How does an antibody grip a mostly helical surface where exposed hydrocarbon lies beside acids and amides? This site on the flagellar basal body rod protein FlgB poses that problem: covering its leucines and valine also takes water from polar neighbours, which then need new partners.

Target sequence: MITDTTMTALHAALTGLQQRADVTADNIANVDTPGFLASRVSFESTLRDELANGETPRVQQSAVNQSMDPTNTNGNNVNLDTETTIATETGLRYQLALNALDGKYSLLRSALRTS

Starting antibody Fv: VH: QVQLQQSGAELARPGASVKLSCKATGYTFTKYWMQWVKQRPGQGMEWIGAINPKNGNTRYTQKFKGKATLTADKSSSTAFMQLRSLASEDSAVYYCARMPFNAFGEQRSYWGQGTTLTVSS VL: QAVVTQESALTTSPGETVTLTCRSSTGAVAAKYLANWVQEKPDHLFTGLIGGTSYRIPGVPARFSGSLIGDKAALTITGAQTEDEAIYFCALQTGLHFVFGGGTKLTVL

Co-folded model of the target and the binder:
Amino acid sequence: MITDTTMTALHAALTGLQQRADVTADNIANVDTPGFLASRVSFESTLRDELANGETPRVQQSAVNQSMDPTNTNGNNVNLDTETTIATETGLRYQLALNALDGKYSLLRSALRTS
Amino acid sequence: QVQLQQSGAELARPGASVKLSCKATGYTFTKYWMQWVKQRPGQGMEWIGAINPKNGNTRYTQKFKGKATLTADKSSSTAFMQLRSLASEDSAVYYCARMPFNAFGEQRSYWGQGTTLTVSS
Amino acid sequence: QAVVTQESALTTSPGETVTLTCRSSTGAVAAKYLANWVQEKPDHLFTGLIGGTSYRIPGVPARFSGSLIGDKAALTITGAQTEDEAIYFCALQTGLHFVFGGGTKLTVL
């Protein structure tokens, strides 16, 4: 059985991107909620450090932090322009990671074919 | 139920301006960008731009900068598009449509019914 | 400035599988765009089908699926129905900007 660090990293990236997508959707749902503070997902630097150190890539819940952006008068700091940008960039990165992962699986299937 | 109700048909002369409206009901107006699309018969569809109804920020396709101005009124949950310096090529059906703000973006069935603009002398 | 190209017309039969494609002049769709698919029925009835290239919008029948095939985005209708006769637009998305294709007229005979 071949363990592929690249495939493991792509799965970890997909997990982090899904977490960011979920958090961004929650921020948008609360754009008018008094006292609500936006959350941010950060995982790319952690993933890069794990790969550089030869560690098993993973994304943890502790990578979710509150935004330090200024609040409006009702204590809410959700910025829809920012959340929209994050959402669309997350979607494209997710698509790219899936495409890369699919390429790795196709290569493995070709190498493992018995015909 | 989400509904986008657009203003009625417009007849205008060349060089005039027109302001089209799109009233949103059934959802929180400020949570979604509102986009605008132009459709001419046989010409397909052109994306004009979008507006953030919470703060009024806009995005436009380059062709429509200077032609279209998008605004929104939070108190009436209504988006507006003003078209200026009207010419025959501005004759079209114009749609508003709600944009979702999730990472996987989607066009929902939440389109307005369209407003027909006819520019004639 | 991308040009988005779709088949102008396709014909299928009830129960058949048909695939509509969407190509960008600026390169492979997977690298640059999220693909969106919208159905237009008579009297300007627009229904979003697919967002984010592969995500079926809630309420859309399971026979509709979105994917990437080579350099193109694709909409596949598995087991076409007579009510699927419509015009299908692809809209390629970069950030908040969209570029529409010319639409594919699908006839179901």

Numbering is sequential along each chain. Binder residues are marked heavy or light, and unmarked residues belong to FlgB. Every structure here comes from a model, and every effect on binding is calculated from those structures rather than measured.

At the start, the heavy chain surrounds D32, L80 and D81, while the light chain gathers around Q95. Each mutant is built on the incumbent, the best design so far.

## Heavy K31I/Y32F

Q: Heavy K31 hydrogen-bonds to the A29 backbone and rests against V31, while heavy Y32 grazes L80. What does heavy K31I/Y32F do?

A: The predicted effect is strongly negative, and the starting design stays. No reliable pose emerges. Isoleucine cannot supply the lysine's hydrogen bond, which may matter, but the lost tyrosine hydroxyl could also contribute.

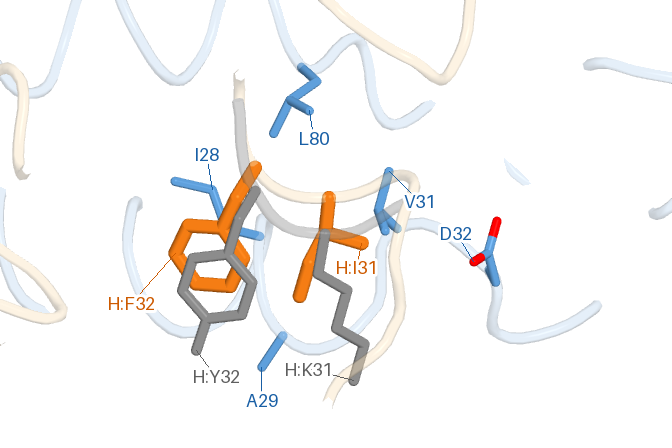
Heavy K31I/Y32F overlaid on the earlier pose near A29, V31 and L80, with old side chains gray, new ones orange and target residues blue. Only one of the repeated predictions is pictured each time, with dashes for its possible hydrogen bonds; the description keeps to bonds found in a majority of the models.

## Heavy K54I/light L96H

Q: Heavy K54 forms a salt bridge with D32 and a hydrogen bond to the V31 backbone. Light L96 lies against T84. How does heavy K54I/light L96H fare?

A: It underperforms badly in silico and is dropped. Its placement is uncertain, but removing an aspartate's positive partner is a plausible cost. The histidine's share is unknown.

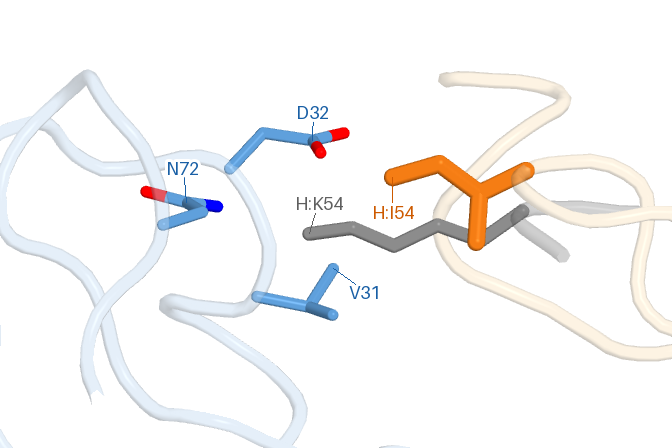
Heavy K54I overlaid on the earlier pose beside V31 and D32.

## Heavy K54R

Q: What if that same lysine, engaging V31 and D32, changes alone through heavy K54R?

A: The modelled interaction gets stronger, and this mutant becomes the incumbent. Arginine keeps the salt bridge and leans on V31, although the backbone hydrogen bond goes, as does the bond from heavy T30 to D32. Its broad, charged end may suit an acid beside a hydrophobic residue.

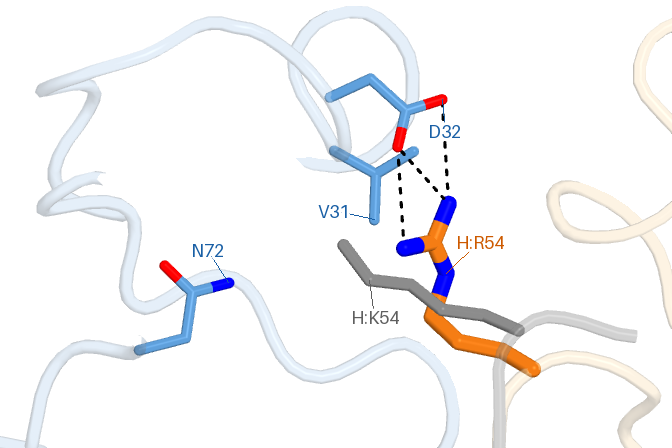
Heavy K54R with V31, D32 and N72.

## Heavy F101P

Q: Heavy F101 nestles against I28, L80 and T84. What follows from heavy F101P?

A: The predicted effect is about neutral, so the phenylalanine stays. Proline reaches only T84, and the contacts do not explain why losing the others costs so little.

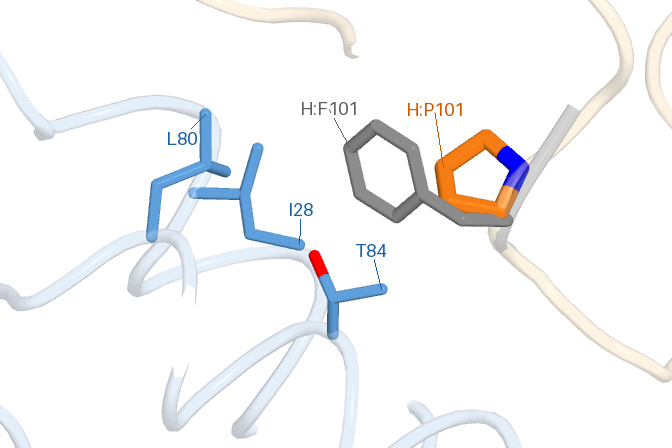
Heavy F101P with I28, L80 and T84.

## Heavy N52Y/light G95S

Q: Heavy N52 hydrogen-bonds to D81, and light G95 just brushes T88. How does the calculation treat heavy N52Y/light G95S?

A: It is heavily disfavored, leaving the incumbent in place. There is no dependable structure to inspect. Tyrosine may be too bulky to replace the small amide at D81, or serine may restrict a loop that needs glycine.

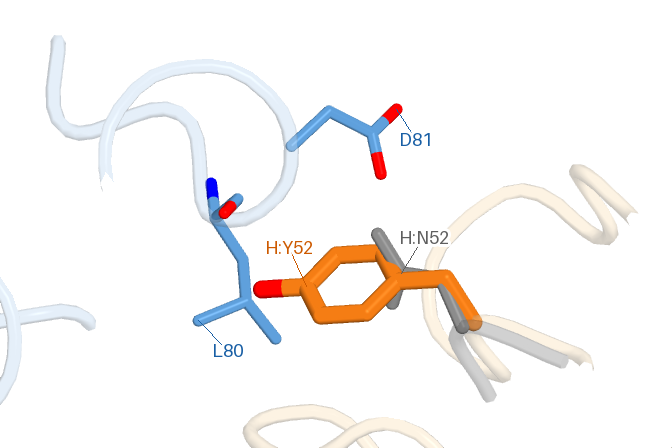
Heavy N52Y overlaid on the earlier pose near L80 and D81.

## Heavy N55K/light G52Y

Q: Heavy N55 also hydrogen-bonds to D81, while light G52 skims Q95. What comes of heavy N55K/light G52Y, which puts a positive charge near the acid?

A: The modelled interaction gets much weaker, and neither mutation is kept. No convincing pose results. Charge may be a poor substitute for the asparagine's geometry, or the tyrosine may crowd Q95.

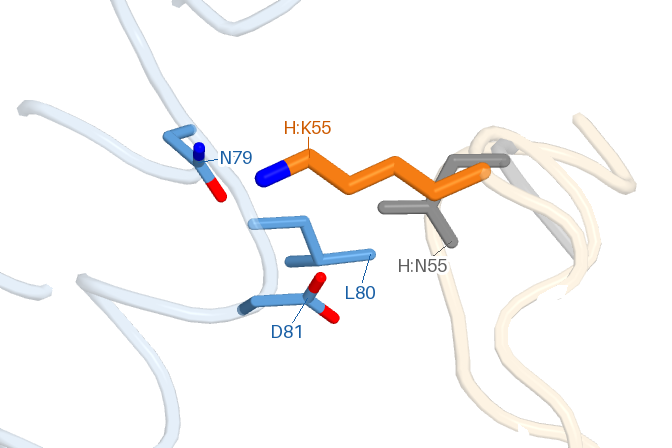
Heavy N55K overlaid on the earlier pose near N79, L80 and D81.

## Heavy N55H/light Y33K

Q: Take heavy N55 at D81 again, now with light Y33, whose backbone bonds to Q95. Where does heavy N55H/light Y33K lead?

A: This mutant underperforms greatly in silico and is discarded. It too cannot be placed reliably. Both replacements of heavy N55 fit a preference for asparagine, though each has a companion mutation that could be responsible.

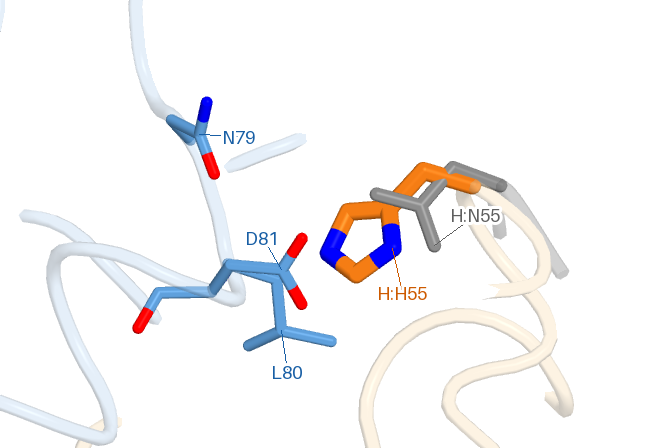
Heavy N55H overlaid on the earlier pose beside N79, L80 and D81.

## Light A30F/L96M

Q: Light A30 bonds to Q95 through its backbone, and light L96 touches T84. What is the effect of light A30F/L96M?

A: The predicted effect is positive, and both mutations enter the incumbent. Light F30 keeps the backbone bond and adds contact with the target's L96 and N99, while the light V29 backbone now also bonds to Q95. Methionine still meets T84. The ring covering more helix is the likelier explanation, although the mutations are not tested separately.

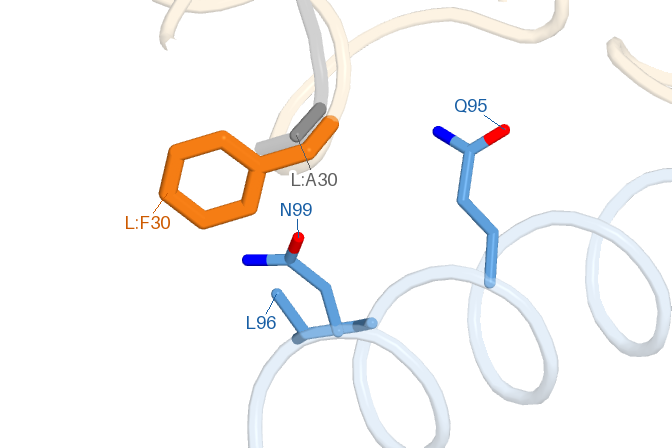
Light A30F with target Q95, L96 and N99.

## Heavy A103P

Q: In this incumbent, heavy A103 sits against T90. Does heavy A103P change anything?

A: The calculation is roughly indifferent, and the incumbent stands. Proline contacts G91 instead, perhaps trading one small contact for another.

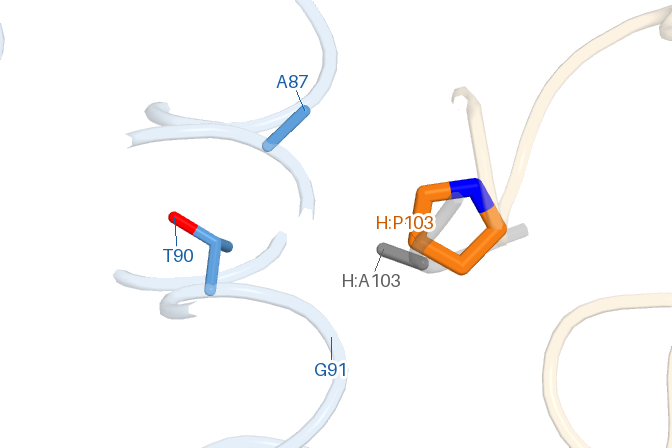
Heavy A103P with A87, T90 and G91.

## Heavy W33F/F104W

Q: Heavy W33 covers L80 and D81 and hydrogen-bonds to T84. Heavy F104 touches Q18, A21 and Y94. What happens when heavy W33F/F104W exchanges their rings?

A: The modelled interaction gets weaker, so the exchange is rejected. The pose shifts: heavy F33 meets I28, L80 and T84, and heavy W104 spreads across L17, A21, T90, G91 and Y94. Heavy R59 gains a salt bridge to D81, but the T84 hydrogen bond, the heavy N52 bond to D81 and the heavy R54 bridge to D32 vanish. The new contacts apparently fail to repay these polar losses.

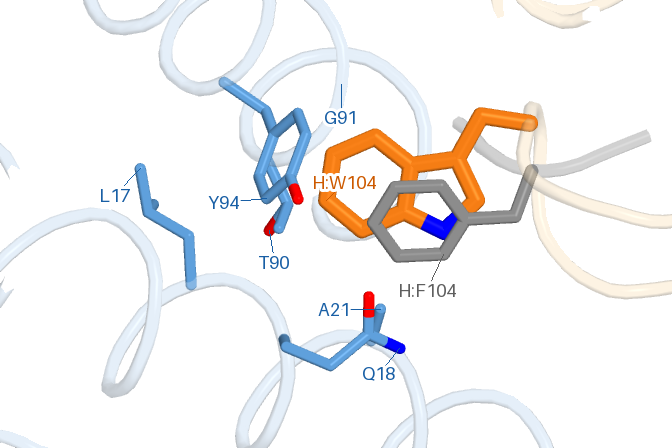
Heavy F104W with L17, Q18, A21, T90, G91 and Y94.

## Heavy R54K/light F30A

Q: Heavy R54 engages V31 and D32, and light F30 spans target Q95, L96 and N99. How does heavy R54K/light F30A compare?

A: It is strongly disfavored by the calculation and is not adopted. The original hydrogen bonds around V31 and D32 return, but the ring's contacts and the light V29 bond disappear. Only light L96M now differs from the start, so methionine alone seems unable to sustain the gains.

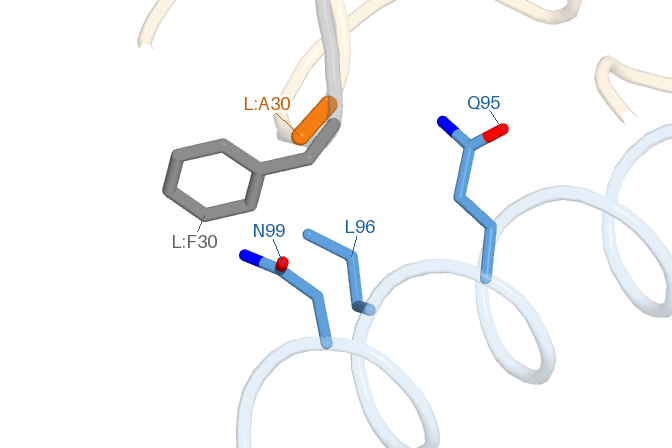
Light F30A with target Q95, L96 and N99.

## Heavy W33Y/R54K/A103P

Q: Heavy W33 contacts L80, D81 and T84, heavy R54 meets V31 and D32, and heavy A103 touches T90. What about heavy W33Y/R54K/A103P?

A: It outperforms the incumbent in silico, and all three mutations carry forward. Heavy Y33 hydrogen-bonds to both D81 and T84, heavy K54 retains the arginine's contacts, and heavy P103 only grazes A87 and T88. Heavy K31 trades V31 for a salt bridge to D32, and heavy F101 gains L80 and a backbone bond to T84, while heavy F104 leaves Q18 and A21.

The tyrosine hydroxyl is a tempting explanation, since proline alone is neutral and lysine earlier trails arginine. Still, no mutant isolates it.

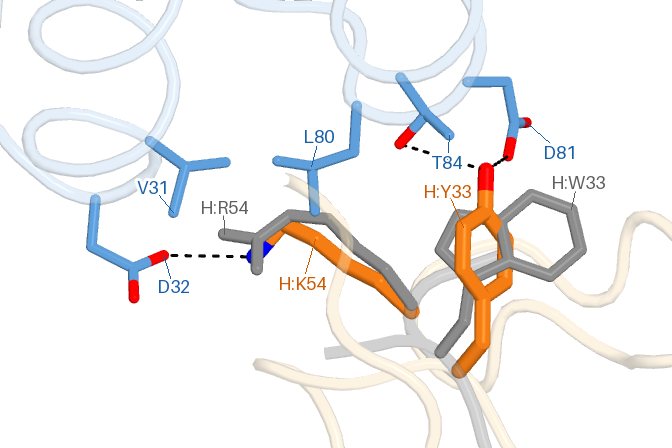
Heavy W33Y/R54K with V31, D32, L80, D81 and T84.

## Heavy N52Y/F104S

Q: Heavy N52 still bonds to D81, and heavy F104 now rests on G91. What does heavy N52Y/F104S bring?

A: The predicted effect is large and negative, so the incumbent remains. No trustworthy pose is found. Both mutants carrying heavy N52Y fare poorly, casting suspicion on it, though serine also removes a ring that covers the helix.

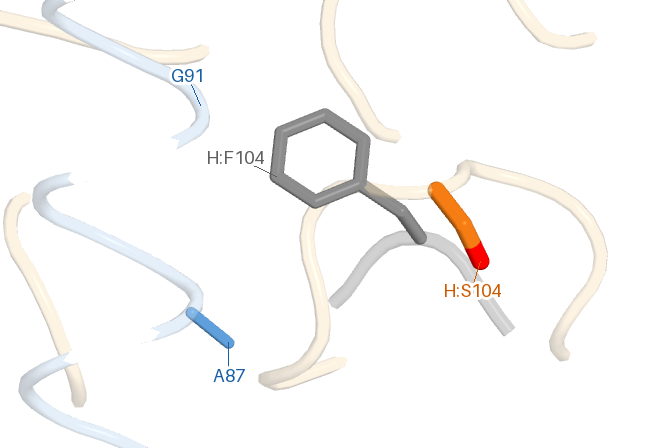
Heavy F104S overlaid on the earlier pose near A87 and G91.

## Light L34E

Q: Light L34 lies against T88. How does the interface respond to light L34E alone?

A: The modelled interaction weakens sharply, and leucine is retained. The geometry is unresolved, but glutamate probably pays to shed water against an uncharged stretch of helix that offers no positive partner.

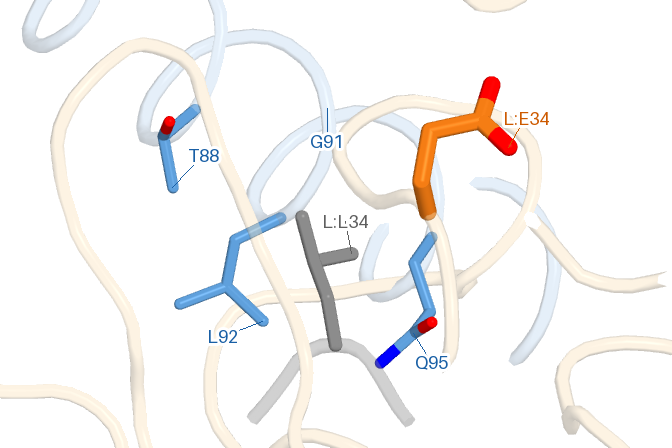
Light L34E overlaid on the earlier pose near T88, G91, L92 and Q95.

## Heavy F101R/light T53P

Q: Heavy F101 touches I28 and L80, with its backbone bonded to T84. Light T53 rests on Q95 and hydrogen-bonds to it. What results from heavy F101R/light T53P?

A: The mutant underperforms in silico and is set aside. Arginine still touches I28 and bonds to its backbone, but gives up L80 and T84. Proline scarcely reaches G91 and Q95, and heavy Y33 loses its T84 bond. Since heavy F101P is tolerated earlier, the lost Q95 bond may matter more than the lost ring.

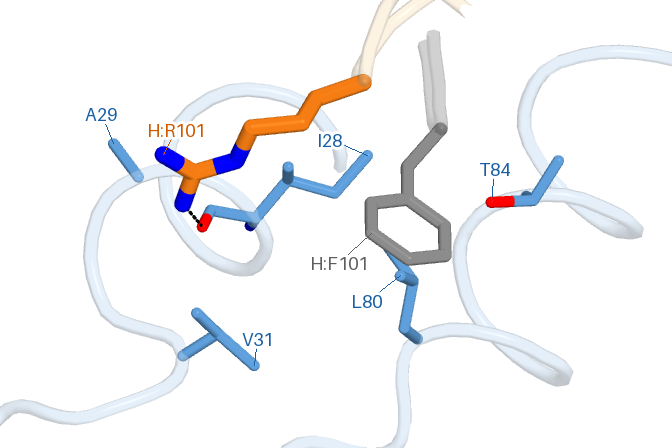
Heavy F101R with I28, V31, L80 and T84.

## What the predictions favor

The best design overall carries heavy W33Y/A103P and light A30F/L96M, with heavy K54 restored. It far outperforms the start in silico, and its interface is predicted with moderate confidence.

Final sequence: VH: QVQLQQSGAELARPGASVKLSCKATGYTFTKYYMQWVKQRPGQGMEWIGAINPKNGNTRYTQKFKGKATLTADKSSSTAFMQLRSLASEDSAVYYCARMPFNPFGEQRSYWGQGTTLTVSS VL: QAVVTQESALTTSPGETVTLTCRSSTGAVFAKYLANWVQEKPDHLFTGLIGGTSYRIPGVPARFSGSLIGDKAALTITGAQTEDEAIYFCALQTGMHFVFGGGTKLTVL

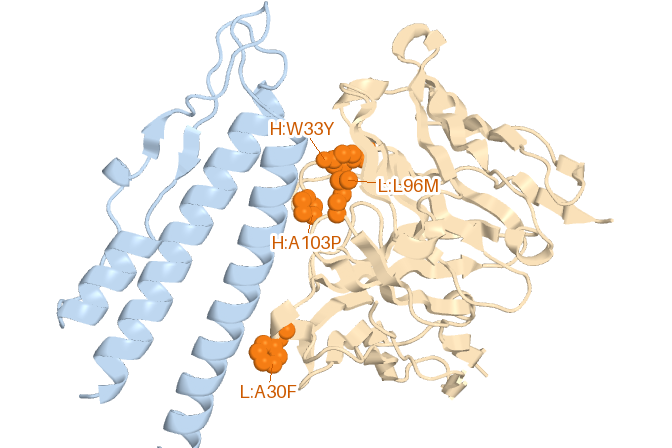
The whole final complex, with FlgB pale blue, the binder pale orange, and heavy W33Y/A103P and light A30F/L96M as orange spheres.

At D32, the predictions favor positive partners: heavy K31, and lysine or arginine at heavy 54. At D81, they favor neutral hydrogen-bond donors: heavy N52, N55 and N57, joined by heavy Y33, which also reaches T84.

Along the helix, they favor hydrophobic cover from light L34 at T88, heavy F104 at G91 and light F30 at target L96 and N99. Q95 is held by light T53 and the backbones of light V29, F30 and Y33. Heavy 101 and 103 each tolerate proline.

The clearest thing to avoid is an acid at light 34. With less certainty, because the mutations come in pairs, the predictions also disfavor removing the positive charges near D32, enlarging the asparagines around D81, and giving up hydrogen bonds to T84 or Q95.